Researcher: Which surface does the nanobody cover? The target is an SRPBCC domain-containing protein from Ornithinimicrobiaceae.

Target sequence: MPVAAPPGGPIVTTNHTPVDDFTELVVHQQVAAPIADVWAAWTTVEGLVRWWWPHWPDTIYEMEAISGGRWSARSEEGQTGVEGEVVSVDEPHVLELTWRWDSEDSEDAVRVELAEIDGGTSVTVRHRTPSSGQDDYRQGWEFVLGNLQAALEAEAGAEAAT

Starting nanobody: EVQLAESGGGLVEPGGSLRLSCAASGRTIGILRMGWGRQAPGKQRELVATIYVSGGTEYVDSVKGRFTISRDNAKNTVYLQMNSLKPEDTAVYYCNAVLLGPRMTVKESWGQGTQVTVSS

Predicted structure:
């Protein structure tokens, strides 16, 4: 005799372990370059190609820096890709993106904040993620923002030499 | 997967110079952020010089103007030229390599170190 499913009894949940808890990582970088140059580095394909993943030169970038636009970076050599939507743009101060790795269903939120400072631009990245990989994100952001700083400061030196 | 082998350490008098070398294998250094760290007795290791993939360099204040990091991609080798050495530069010097991997993972490698001693 097959066991019939019980009638609609209550679903017992004690307390949800928050499966969609978010953690926010904040990373800061100062760049000795004008805010307009830093903004262009974030908001154009020509900018991104010079600093985001220069170690994978096959990377294909998309960046429509308008609300509702798409952004992505994808490398076959690196076997990795990330994509999302541009949520909002407040040039030259704020770029907000969604962020999803090809291999994952979770969607992160990234906010880039630029401010003029004495001698350059302050870059702040706020990365909200439901995942537990915060240490990797901090080190990864430090890696790419170091590339950003080096690329833009080399450009400033080259312009001065012309 | 990156192996790093330092050489060039030794004993030198204050005011002297040394050139450290770091031979890399397993990966080309053109895709790595390379650097030099040092660890003095009883102290934590500190990164003192960095060369980025783009070729830009960065130094801590205590070595600016005295130390120069450089690389030769054809030889897959990174160098640290240390001039005007002081007793406080005495440390084990380690080559450092950082690779950004998929999904913002970072793999950091350190060599076994080479001793630099600045003493009369």
């Amino acid at each position: 005799m097959p066991v019939a499913a019980p009638p609609g009894g209550p679903i017992v949940t004690t307390n949800h372990t928050p499966v969609d808890d978010f953690t926010e990582l904040v990373v800061h970088q100062q760049v000795a370059a004008p805010i307009a140059d830093v903004w262009a580095a974030w908001t154009t394909v020509e900018g991104l190609v010079r600093w985001w993943w220069p170690h994978w030169p096959d990377t294909i970038y998309e960046m429509e820096a308008i609300s509702g636009g798409r952004w992505s970076a994808r490398s076959e050599e690196g076997q990795t890709g990330v994509e999302g939507e541009v949520v909002s743009v407040d040039e030259p101060h704020v770029l907000e993106l969604t962020w999803r790795w090809d291999s994952e269903d979770s969607e992160d939120a990234v906010r880039v904040e630029l401010a003029e400072i004495d001698g350059g631009t302050s870059v702040t990245v706020r990365h909200r993620t439901p995942s537990s990989g915060q240490d990797d994100y901090r080190q990864g952001w430090e890696f790419v923002l170091g590339n950003l700083q080096a690329a833009l400061e080399a450009e400033a030196g080259a312009e001065a030499a012309t | 997967e990156v192996q790093l082998a330092e050489s060039g350490g030794g004993l030198v008098e204050p005011g002297g110079s040394l050139r450290l070398s770091c031979a890399a294998s397993g990966r080309t250094i053109g895709i790595l952020r390379m650097g030099w760290g040092r660890q003095a007795p009883g102290k934590q290791r500190e990164l003192v010089a960095t060369i980025y993939v783009s070729g830009g360099t960065e130094y801590v204040d205590s070595v600016k103007g005295r130390f120069t990091i450089s690389r030769d991609n054809a030889k897959n080798t990174v160098y640290l030229q240390m001039n005007s050495l002081k007793p406080e530069d005495t440390a084990v010097y380690y080559c450092n390599a950082v690779l950004l991997g998929p999904r913002m993972t970072v793999k950091e490698s350190w060599g076994q170190g080479t001793q630099v001693t600045v003493s009369s």

Modeller: It covers one face of a helix and a neighboring patch rich in tryptophan. Binder CDR3 lies against target H55, W99, W101 and F143, while CDR2 meets the helix around A150. Numbering is sequential along each chain, not an antibody scheme. All structures and binding outcomes here are computed predictions, not measurements.

Researcher: What does V to K at position 98, in CDR3, do?

Modeller: It is predicted to be beneficial and is kept. Lysine rests against target F143 as valine does. Nearby, binder R33 gains hydrogen bonds to target N147 and the F143 backbone, so the benefit may be indirect.

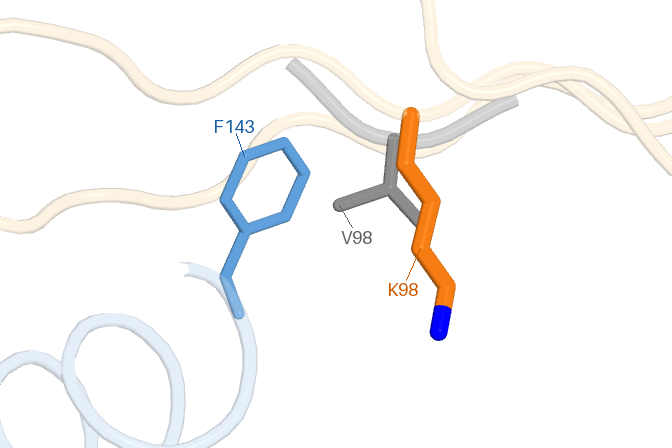
V to K at position 98 beside target F143, with the old side chain gray, the new one orange and target residues blue. Only one of the repeated predictions is pictured each time, with dashes for its possible hydrogen bonds; the discussion ignores those that don't recur across predictions.

Researcher: What about R to T at position 33 in CDR1, with P to E at 102 and R to P at 103 in CDR3?

Modeller: That variant is predicted to bind far worse than the best design so far. Binder E102 hydrogen-bonds to target T80, but T33 lacks arginine's hydrogen bonds and P103 loses the salt bridge to target E104. Either loss could matter.

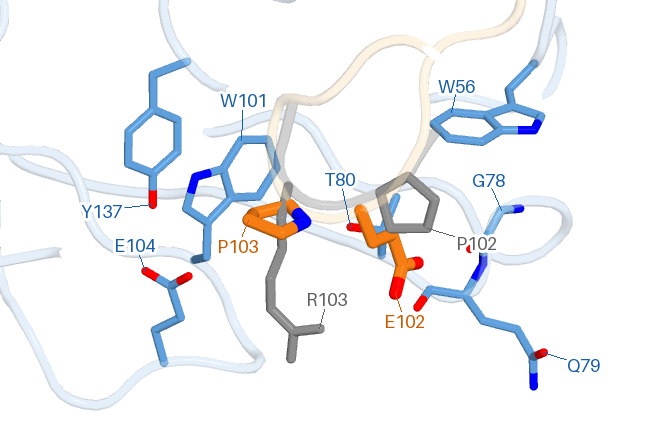
R to P at 103 and P to E at 102, near target W56, T80, W101 and E104.

Researcher: And R to Q at position 33, with M to G at 104 in CDR3?

Modeller: The pair is computed to be unfavorable. Glutamine keeps only the packing on target F143. Methionine nestles among target W99, W101, Y137, G140 and W141, and glycine leaves that aromatic pocket largely empty. The two effects cannot be separated here.

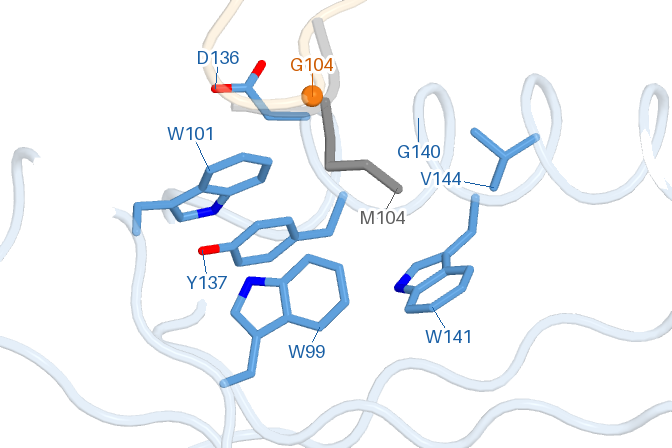
M to G at 104 among target W99, W101, Y137 and W141.

Researcher: Suppose we combine R to Y at position 33 with R to V at 103?

Modeller: This is predicted to be strongly deleterious. Neither replacement can reproduce arginine's charged interactions, but the variant has no reliably modelled placement, so its contacts cannot be interpreted.

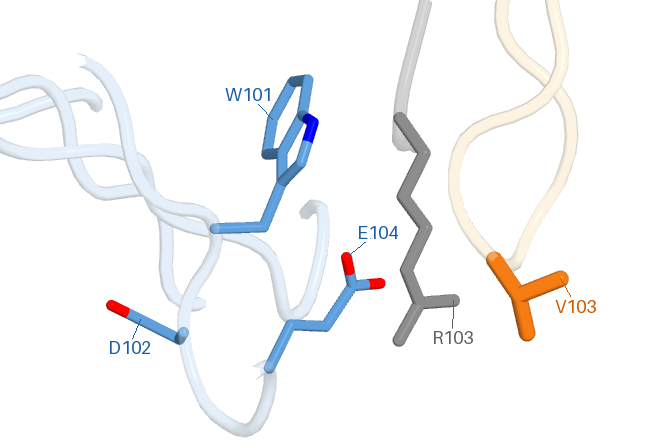
R to V at 103, overlaid on the earlier pose near target W101, D102 and E104.

Researcher: How does K to E at position 98 fare?

Modeller: It is predicted to bind worse, so lysine stays. Both residues lie against target F143. A positive charge may suit the aromatic ring better than a negative one, though the contacts alone do not explain the difference.

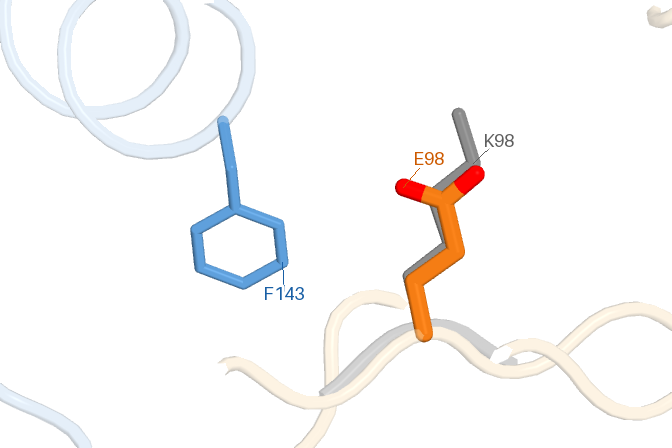
K to E at 98 beside target F143.

Researcher: In CDR2, what about G to I at position 56 and E to K at 58?

Modeller: Together they are computed to be favorable, and both carry forward. Isoleucine covers target A150 and A154, where glycine makes no lasting contact. Glutamate only grazes target Q149, whereas lysine reaches A150 and forms a salt bridge with E153. Either could contribute.

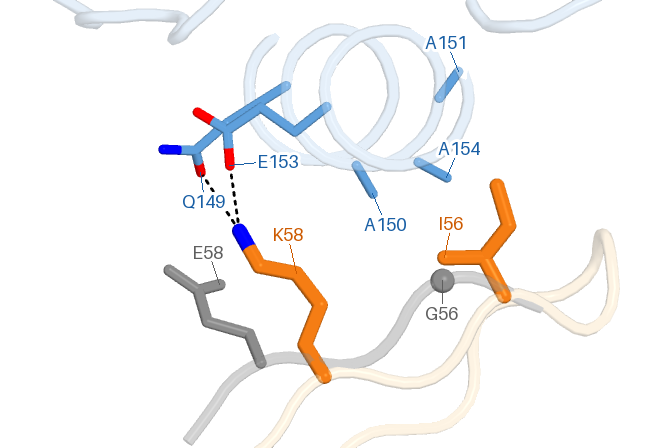
G to I at 56 and E to K at 58, along target Q149, A150, E153 and A154.

Researcher: What happens with R to F at position 33 alone?

Modeller: The mutation is predicted to be strongly deleterious. Phenylalanine sits against target F143 and N147 but cannot donate arginine's hydrogen bonds. Binder L100 also loses its backbone hydrogen bond to target H55. Packing alone seems insufficient at 33.

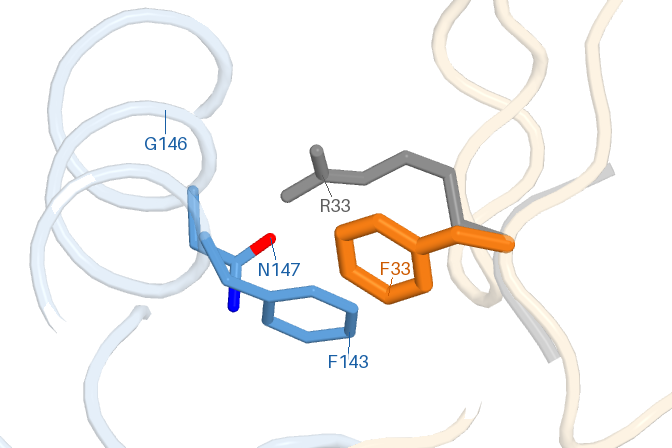
R to F at 33 beside target F143, G146 and N147.

Researcher: And Y to K at position 52, in CDR2?

Modeller: It is predicted to bind much worse. Tyrosine lies on target A150, while lysine finds no stable partner. The nanobody shifts, and its R33 loses its hydrogen bonds. The ring probably helps seat the binder on the helix.

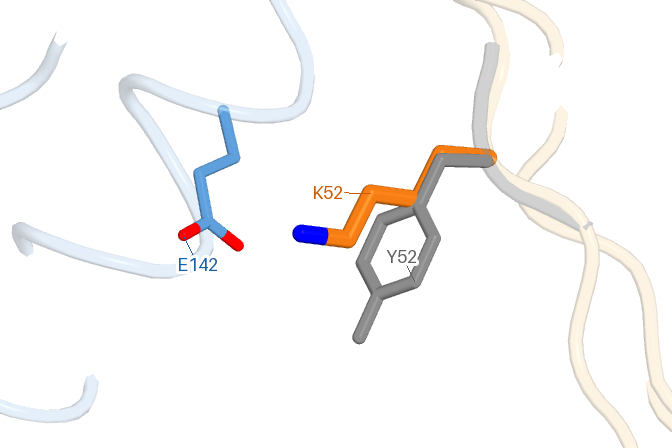
Y to K at 52 near target E142, with the old binder overlaid on the new pose.

Researcher: What about I to H at position 31 in CDR1, with P to N at 102?

Modeller: The pair is predicted to be neutral and is not kept. Both original residues only brush the target. Histidine contacts target H55 and P57 and hydrogen-bonds to the H55 backbone, while asparagine hydrogen-bonds to T80. The new bonds may merely repay the cost of displacing water from polar groups.

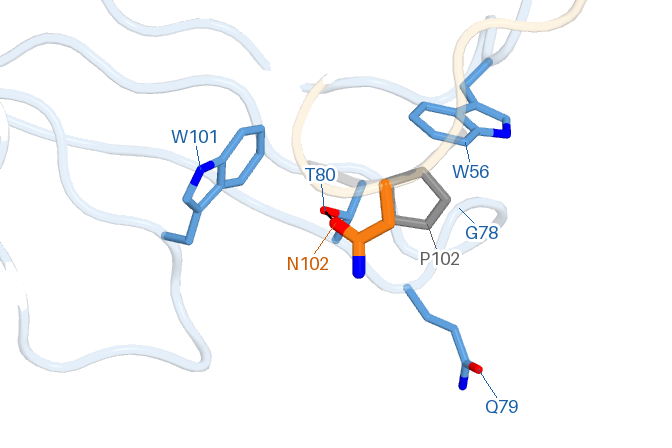
P to N at 102 near target W56, G78 and T80.

Researcher: Does L to H at position 99, in CDR3, change anything?

Modeller: It too is predicted to be neutral, and leucine stays. Either side chain only skims target F143, which may explain the tolerance.

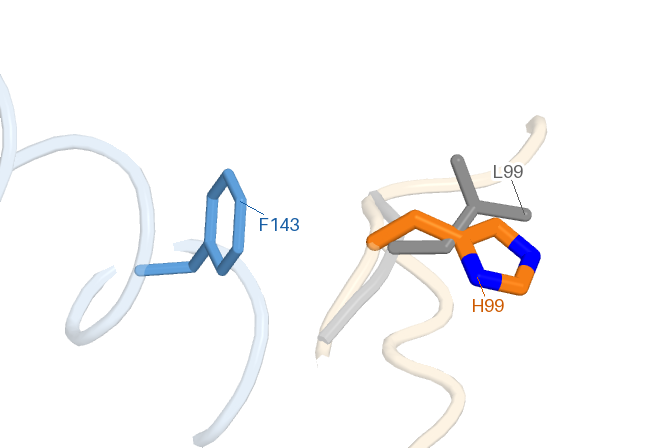
L to H at 99 near target F143.

Researcher: What about I to L at position 56?

Modeller: That is computed to be unfavorable. Both isomers cover target A150 and A154, so the contacts offer no explanation. Isoleucine's branching may simply fit better.

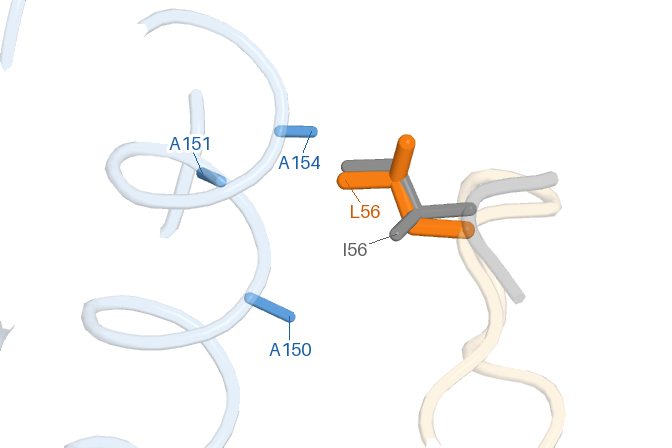
I to L at 56 against target A150, A151 and A154.

Researcher: And M to F at position 104?

Modeller: It is predicted to bind better and is kept. Phenylalanine retains methionine's contacts in the aromatic pocket and also reaches target W52 and V144. A broad, nonpolar ring plausibly fills the space more completely.

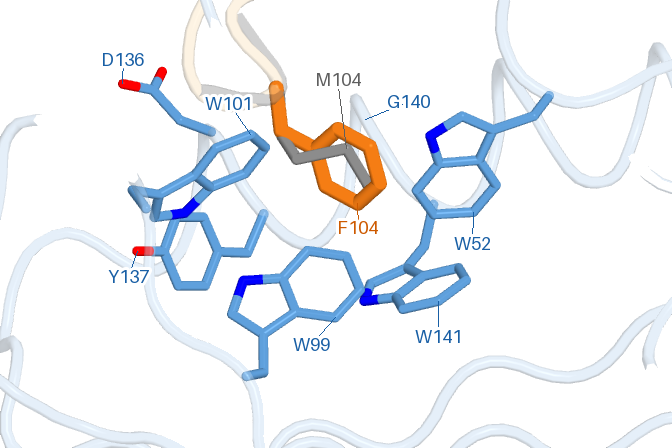
M to F at 104 among target W52, W99, W101, Y137 and W141.

Researcher: How about S to N at position 54 and K to T at 58 in CDR2, with K to E at 107 in CDR3?

Modeller: The combination is predicted to be beneficial and becomes the best design so far. Asparagine comes just within reach of target R50, binder I56 adds contact with target A151, and position 107 has no consistent contact before or after. Threonine gives up the salt bridge to target E153, so that bridge appears dispensable. The contacts do not single out a cause for the gain.

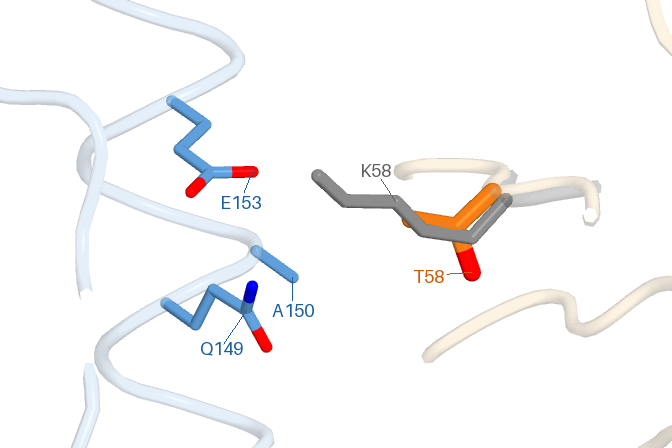
K to T at 58 near target Q149, A150 and E153.

Researcher: What does F to Y at position 104 do?

Modeller: It is computed to be strongly unfavorable. Tyrosine gains contact with target W53 and a backbone hydrogen bond with G140, but loses W52 and Y137. Binder L100 also loses its hydrogen bond to target H55. The hydroxyl probably fits this hydrophobic pocket poorly and displaces the loop.

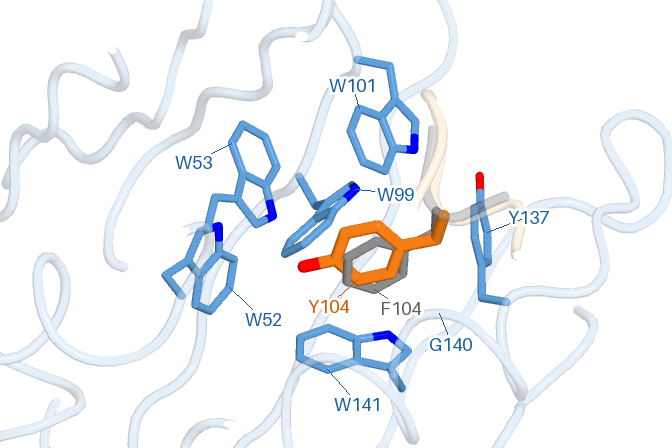
F to Y at 104 among target W52, W53, W99, W101 and Y137.

Researcher: And R to L at position 33, with G to N at 101 in CDR3?

Modeller: The variant is predicted to bind worse. Leucine still meets target F143 but forms neither of arginine's hydrogen bonds, while position 101 just brushes target W56 either way. The lost bonds are the likelier cause, though neither mutation is isolated.

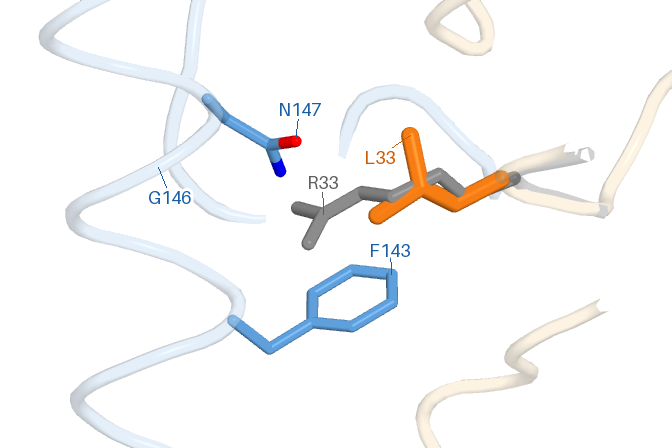
R to L at 33 beside target F143, G146 and N147.

Researcher: Which design is best overall?

Modeller: The one carrying N54, I56, T58, K98, F104 and E107. It is predicted to bind far better than the start, with a confidently modelled interface.

Final nanobody: EVQLAESGGGLVEPGGSLRLSCAASGRTIGILRMGWGRQAPGKQRELVATIYVNGITTYVDSVKGRFTISRDNAKNTVYLQMNSLKPEDTAVYYCNAKLLGPRFTVEESWGQGTQVTVSS

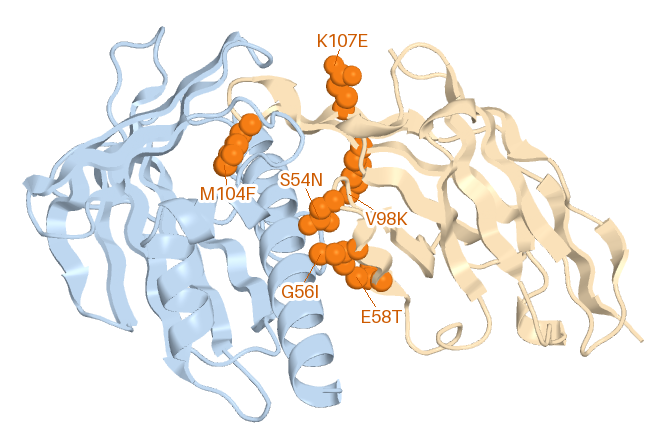
The final complex, with the target pale blue, the binder pale orange and side chains that differ from the start as orange spheres.

Researcher: What does this target want from a binder?

Modeller: The predictions favor phenylalanine at binder position 104, filling the tryptophan-lined pocket, and arginine at 33, hydrogen-bonding to target N147 and the F143 backbone. They favor lysine at 98 against target F143, with tyrosine at 52 and isoleucine at 56 covering the helix around target A150. Binder L100 holds target H55, and binder R103 pairs with target E104, although neither is changed on its own.

They argue against replacing the arginine at 33, adding a hydroxyl at 104, or placing glutamate at 98, lysine at 52 or leucine at 56. Extra polar contacts at the rim bring no clear predicted benefit.